The target is the phosphocarrier protein HPr from an unclassified Limnohabitans.

Target sequence: MIEHTLPVTLKLTGKAGLDPRVAAEFAMAAAQFDGDITVMCHGRTVNAKSVAQVMALGATHNDLVELHADGEHAQQAVNALIAVIQKG

Starting nanobody, numbered sequentially along the chain: QVQLVESGGGSVQAGGSLRLSCAASGNTSRLNMAGWFRQAPGKEREGVAALNIPTLSTYYADSVKGRFTVSLDNAKNTVYLQMNSLKPEDTALYYCAADPILVSELTVKPEDYKYWGQGTQVTVSA

This is the structural model for those sequences.
Amino acid sequence: MIEHTLPVTLKLTGKAGLDPRVAAEFAMAAAQFDGDITVMCHGRTVNAKSVAQVMALGATHNDLVELHADGEHAQQAVNALIAVIQKG
Amino acid sequence: QVQLVESGGGSVQAGGSLRLSCAASGNTSRLNMAGWFRQAPGKEREGVAALNIPTLSTYYADSVKGRFTVSLDNAKNTVYLQMNSLKPEDTALYYCAADPILVSELTVKPEDYKYWGQGTQVTVSA
């Protein structure tokens, strides 16, 4: 069974990375879920629901980000964050 | 360790359909990306389709868009490529590929994929 597990490691291959617009959409999507949601880059783990913290990661082209969530809808939350990044 | 095995290749006439299967075994819970590639005689390997496993979003090369569909049967650890309205130029050796790291722009670049199958031949006659 190919089951997706958390955390998910995502390589940022788009030109923008987590710029301010994408970071805002990212945090808004995360806020729709009740559990703790984190993003890690450059060895720093931050609250995905905080625009300021997400922007401070400095995640850009070719960086690896690690997405994790807990709670009842953790996979759904991570999938929503992946979709925001892929749109941006 | 992951192993990928393609099946479902064969010969069909133009306009026909085939369904390719890519069975995954081993530590498959770490796979986040799947892709299909093909190589025709005398040509370089080209990307055909890709699948984001967590979200099920897909990417298709322009040459196959609207004719090919990639899908996942999670219970069977199997990725499919449904090929409809086949043309002679679709004749190629088709490869399944997969990777534990998801890319933000879903792509069909061979260097993004760690695991590869051995390939299954598709031959489309006029």
């Amino acid at each position: 069974m190919i089951e997706h597990t958390l955390p998910v490691t995502l390589k940022l291959t788009g030109k923008a990375g987590l710029d301010p617009r994408v970071a805002a959409e990212f945090a808004m999507a995360a806020a729709q879920f009740d559990g703790d949601i984190t993003v890690m880059c450059h060895g720093r783990t931050v609250n995905a629901k905080s625009v300021a913290q997400v922007m401070a990661l400095g995640a850009t082209h070719n960086d690896l980000v690690e997405l994790h969530a807990d709670g009842e809808h953790a996979q759904q939350a991570v999938n929503a964050l992946i979709a925001v990044i892929q749109k941006g | 360790q992951v192993q990928l095995v393609e099946s479902g290749g064969g010969s069909v006439q133009a306009g026909g359909s085939l369904r390719l299967s890519c069975a995954a075994s081993g530590n498959t819970s770490r796979l986040n990306m799947a892709g299909w590639f093909r190589q025709a005689p005398g040509k370089e390997r080209e990307g055909v389709a890709a699948l984001n496993i967590p979200t099920l979003s897909t990417y298709y090369a322009d040459s196959v868009k609207g004719r090919f569909t990639v899908s996942l049967d999670n219970a069977k650890n199997t990725v499919y490529l449904q090929m409809n309205s086949l043309k002679p130029e679709d004749t190629a050796l088709y490869y399944c590929a997969a990777d534990p790291i998801l890319v933000s722009e879903l792509t069909v670049k061979p260097e993004d994929y760690k695991y590869w199958g051995q390939g299954t031949q598709v031959t489309v006659s006029a």

All structures and binding effects described here are computed predictions, not measurements.

## Mutant 1: I101V and L102P

These CDR3 swaps lower predicted affinity relative to the starting parent. Binder Ile101 packs against target Thr9, Lys11 and Leu64, while binder Leu102 pairs its backbone with target Thr9 and Lys11. The mutant has no reliable pose. Proline lacks an amide hydrogen and may disrupt this pairing, though the shorter valine could also contribute.

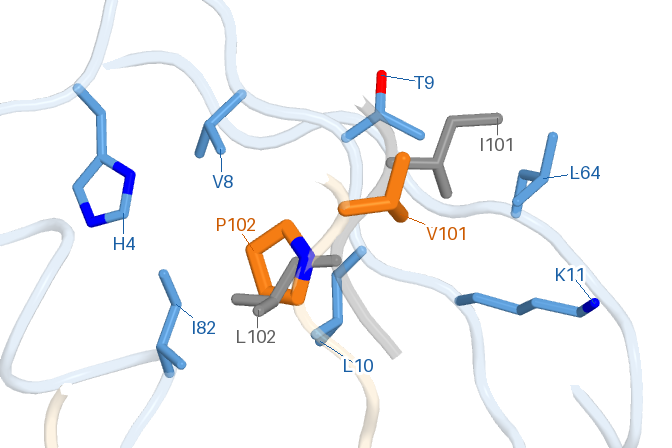
I101V and L102P near target Thr9, Leu10 and Lys11, with old side chains gray, new ones orange and target residues blue. Only one of the repeated predictions is pictured each time, with dashes for its possible hydrogen bonds; the text goes by what most predictions agree on, which may be fewer bonds.

## Mutant 2: T28V and S104L

The mutant ranks lower and cannot be placed confidently. In the parent, CDR1 Thr28 hydrogen-bonds to the backbone of target Met1, and CDR3 Ser104 to target Thr13 and Gly14. Both swaps remove a hydroxyl, so lost polar contacts are a plausible cause.

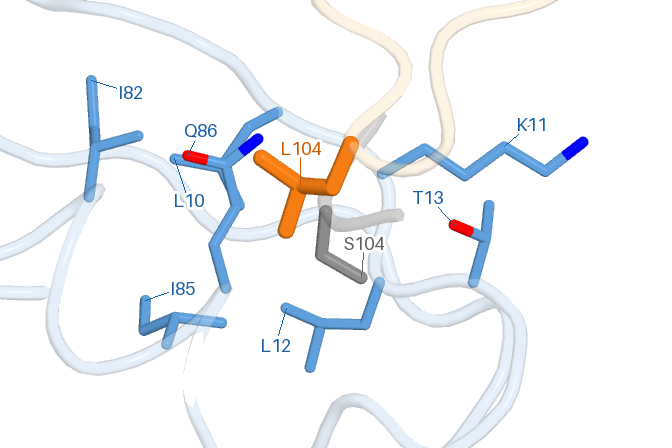
S104L near target Leu10, Lys11, Leu12 and Thr13.

## Mutant 3: T28L and S57Q

Predicted affinity decreases, and the binding mode is uncertain. Leucine cannot make the side-chain hydrogen bond available to binder Thr28. In CDR2, Ser57 bonds to target Gln86, and glutamine may be too long to keep that geometry.

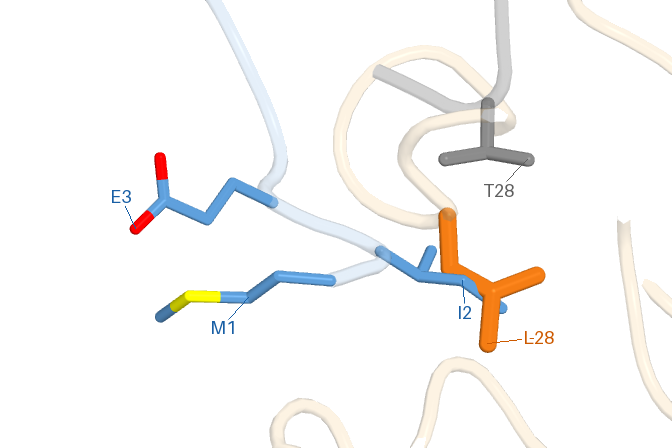
T28L overlaid on the parent's pose, beside target Met1, Ile2 and Glu3.

## Mutant 4: P54V and S104R

This pair scores below the parent, without a dependable pose. CDR2 Pro54 normally rests against target His4 and Ile82, and valine may loosen the loop. Arginine at binder position 104 puts a long, charged chain where serine fits closely against the target backbone.

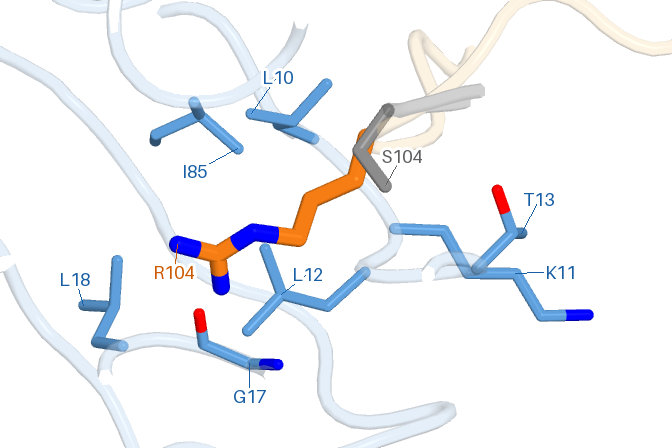
S104R overlaid on the parent's pose, near target Leu10, Lys11, Leu12 and Thr13.

## Mutant 5: N52R and S57T

The modelled interface deteriorates, leaving no trustworthy placement. CDR2 Asn52 and Ser57 both hydrogen-bond to target Gln86 in the parent. A long arginine or a branched threonine could crowd this shared partner.

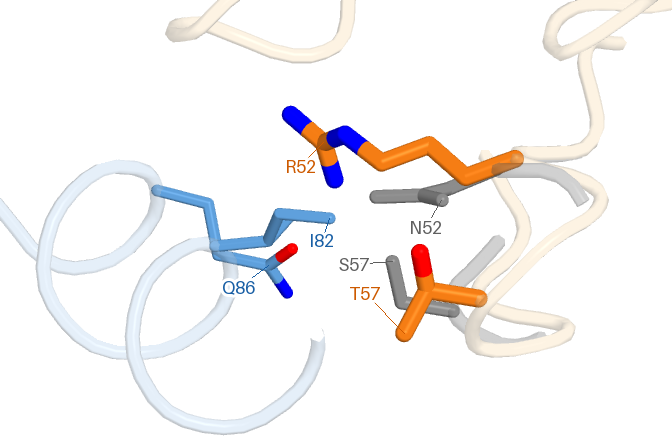
N52R and S57T beside target Ile82 and Gln86.

## Mutant 6: N32M and N52S

Predicted affinity increases, and this mutant becomes the parent. CDR1 Asn32 only grazes the target, whereas methionine packs against target Val8. Binder Ser52 keeps the hydrogen bond to target Gln86, and binder Thr55 now bonds to it too. Binder Thr28 and Pro54 lose hydrogen bonds to target Met1 and Asn79, respectively. Added nonpolar packing and a better fit around Gln86 may outweigh these losses, but neither swap is tested alone.

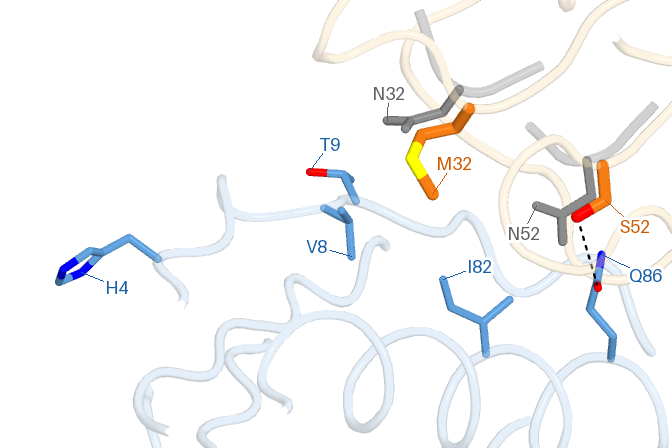
N32M and N52S with target His4, Val8, Ile82 and Gln86.

## Mutant 7: S52R and S104A

The mutant ranks far lower than its new parent and has no reliable pose. Arginine again displaces a compact binder partner of target Gln86. Alanine at binder position 104 adds no bulk but removes the hydroxyl that reaches the backbone of target Thr13 and Gly14, hinting that small size alone is insufficient.

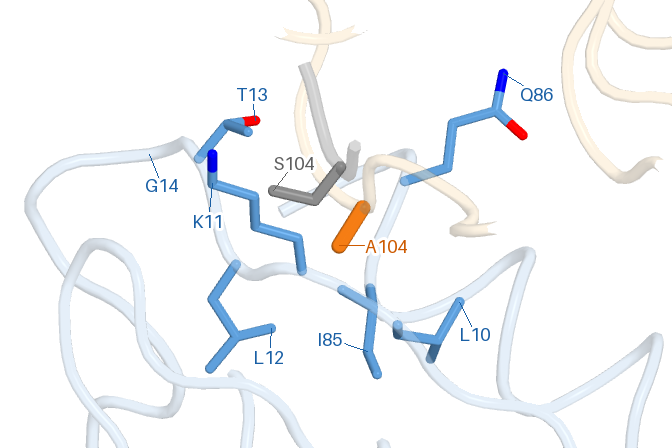
S104A near target Lys11, Leu12, Thr13 and Gly14.

## Mutant 8: S52N and T107G

Predicted affinity is much lower, with no confident placement. Asparagine at binder position 52 bonded to target Gln86 in the starting design, and CDR3 Thr107 has no persistent target contact, so contacts do not explain the drop. Glycine might make the loop too flexible.

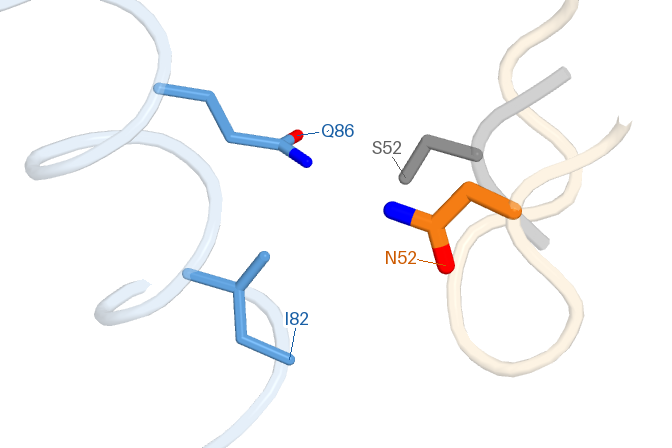
S52N beside target Ile82 and Gln86.

## Mutant 9: I101E and L102V

The modelled interface improves, and both swaps are carried forward. Binder Glu101 keeps isoleucine's packing on target Thr9 but loses Leu10 and Lys11. Binder Val102 preserves the backbone pairing and packs against target Leu10 and Ile82, contacts that leucine made at the start but lacks in the parent. Binder Val103 also gains a backbone hydrogen bond to target Gln86, while Ser104 loses one to target Thr13. Valine's preference for extended backbones may suit this strand-like segment.

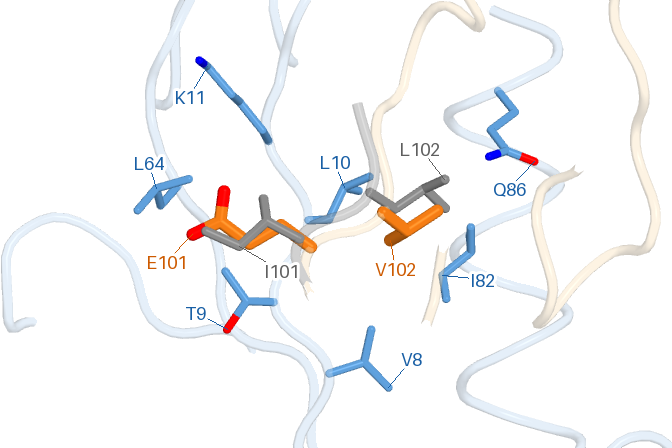
I101E and L102V with target Thr9, Leu10, Lys11 and Ile82.

## Mutant 10: S29P and T55S

Predicted affinity is essentially unchanged, so the parent is kept. Proline in CDR1 gives up the backbone pairing of Ser29 with target Thr5. Binder Ser55 matches threonine, packing on target Ile82 and Ala83 and bonding to Gln86. New packing by binder Ser57 and Leu106 on target Gln86 may offset the loss in CDR1 and the reduced contacts of binder Val102.

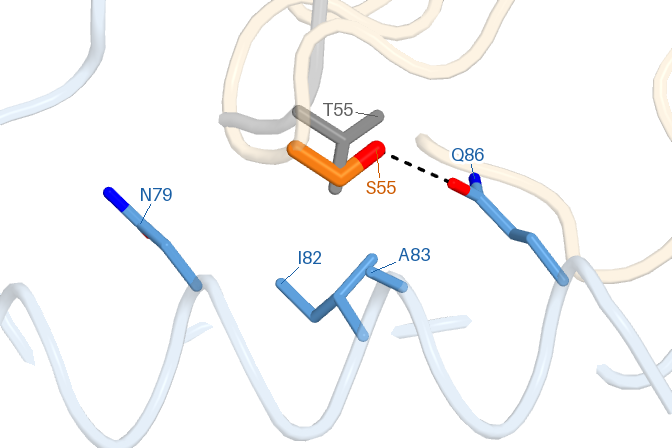
T55S near target Asn79, Ile82, Ala83 and Gln86.

## Mutant 11: P54S and S57E

These CDR2 swaps score far below the parent and yield no dependable pose. Serine lacks the ring with which binder Pro54 packs on target His4 and Ile82. Glutamate adds length and charge where binder Ser57 only brushes target Gln86. Either could unsettle the loop against the target helix.

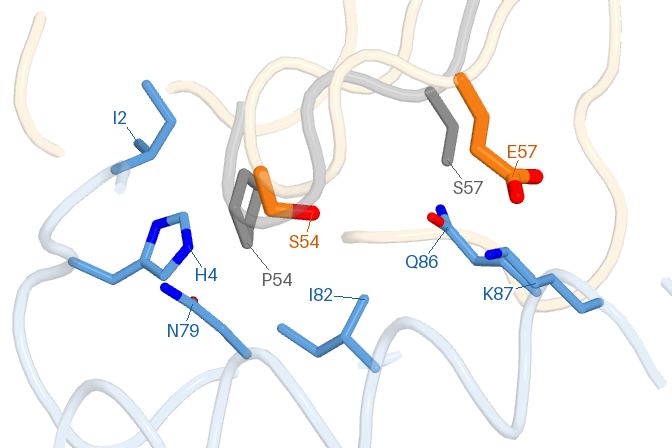
P54S and S57E with target His4, Asn79, Ile82 and Gln86.

## Mutant 12: I53L and E101I

Predicted affinity is higher, making this the new parent. CDR2 Leu53, like the isoleucine before it, makes only glancing contact with the target's N-terminus. The restored binder Ile101 packs on target Lys11 as well as Thr9, so a nonpolar side chain may fit better along the lysine's hydrocarbon stem. This suggests that Val102 drove the gain in mutant 9, although Leu53 may contribute here.

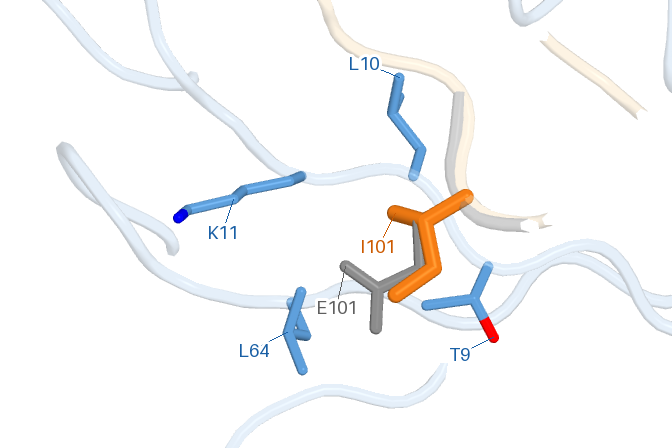
E101I beside target Thr9, Leu10, Lys11 and Leu64.

## Mutant 13: I101R and V103N

The mutant ranks much lower, and its pose is unresolved. Arginine replaces binder Ile101 next to target Lys11, where like charges could repel. Asparagine replaces the nonpolar surface that binder Val103 presents to target Thr13.

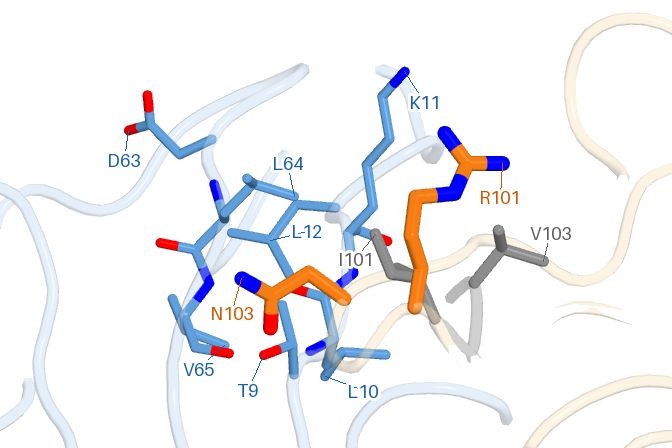
I101R and V103N overlaid on the parent's pose, near target Thr9, Lys11 and Leu12.

## Mutant 14: M32L and S104L

Predicted affinity decreases sharply, with no reliable placement. Branched leucine may not reproduce the packing of flexible binder Met32 on target His4 and Val8. At binder position 104, leucine again removes the hydroxyl that bonds to the backbone of target Thr13 and Gly14.

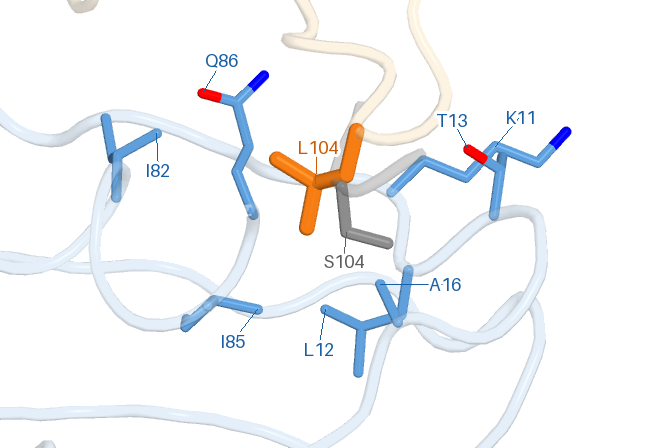
S104L near target Lys11, Leu12, Thr13 and Ile85.

## Mutant 15: S104I and L106S

The modelled interface deteriorates markedly, and no clear pose emerges. Isoleucine cannot supply the side-chain hydrogen bonds of binder Ser104, and serine offers less surface than binder Leu106 for packing on target Gln86. Every mutant lacking Ser104 ranks lower, although each carries a second swap.

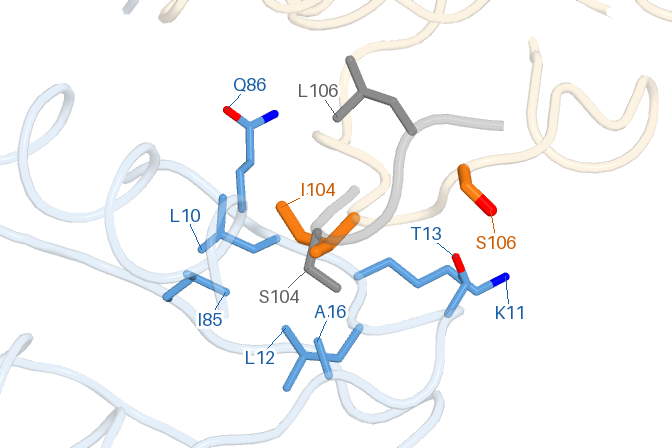
S104I and L106S with target Lys11, Leu12, Thr13 and Gln86.

## Mutant 16: S29G and L31D

This CDR1 pair scores well below the parent. Binder Asp31 hydrogen-bonds to target His4, which leucine scarcely reached, but Gly29 loses the backbone pairing with target Thr5. The pose shifts: binder Met32 leaves target His4 and Val8, and binder Ser52 loses its bond to target Gln86. Since mutant 10 loses the Thr5 pairing at no net cost, the wider shift is the likelier explanation.

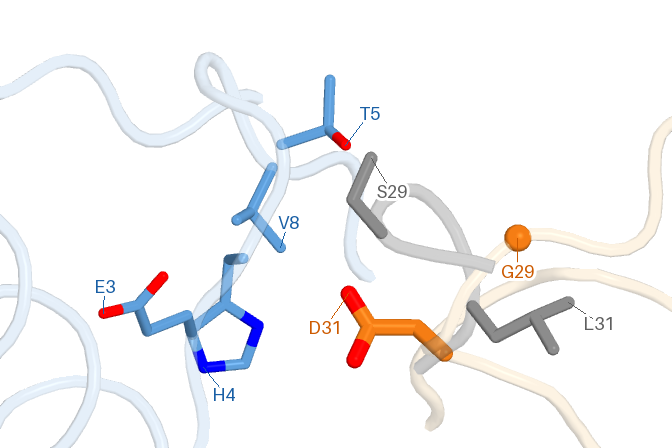
S29G and L31D near target Glu3, His4, Thr5 and Val8.

## Mutant 17: L31F and V102I

Predicted affinity is lower, and the parent is retained. Binder Phe31 makes no lasting contact, whereas leucine lightly touched target His4. Binder Ile102 keeps all of valine's contacts and adds packing on target Gln86. The contacts do not account for the decline, though an exposed aromatic ring or slight crowding might.

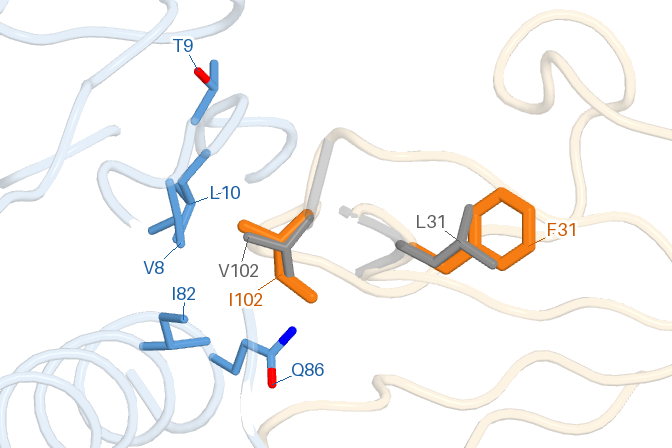
L31F and V102I with target Val8, Thr9, Leu10, Ile82 and Gln86.

## Final design and target preferences

Mutant 12 is the best overall. It carries N32M, N52S, I53L and L102V, has a confidently modelled interface, and ranks far above the starting design.

Final sequence: QVQLVESGGGSVQAGGSLRLSCAASGNTSRLMMAGWFRQAPGKEREGVAALSLPTLSTYYADSVKGRFTVSLDNAKNTVYLQMNSLKPEDTALYYCAADPIVVSELTVKPEDYKYWGQGTQVTVSA

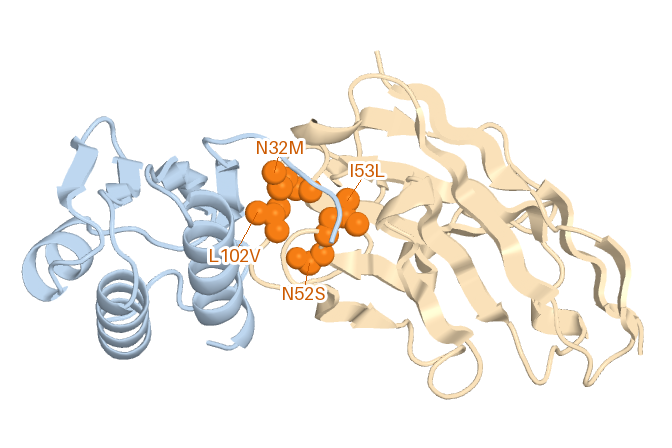
The final complex, with the target pale blue, the binder pale orange and side chains that differ from the start as orange spheres.

The predictions favor a CDR3 that runs along target residues 9 to 14, pairing with the backbone through binder positions 102 and 104. The preferred side chains are isoleucine at 101 against target Thr9 and Lys11, compact valine at 102 against Leu10 and Ile82, and valine at 103 against Thr13. Serine at 104 suits the target's Thr13–Gly14 backbone.

On the target helix, the models favor small polar binder residues at 52, 55 and 57 around Gln86, with serine or threonine tolerated at 55. Binder Pro54 packs on target His4 and Ile82, and binder Leu106 on Gln86. In CDR1, flexible, nonpolar Met32 covers target His4 and Val8, while framework Leu72 and Asn74 hold the target's N-terminus.

The predictions argue against replacing binder Ser104 or Pro54, placing long or charged side chains at 52 or 57, and introducing arginine at 101 or proline at 102. Because every mutant combines two swaps, these preferences for individual positions remain inferences.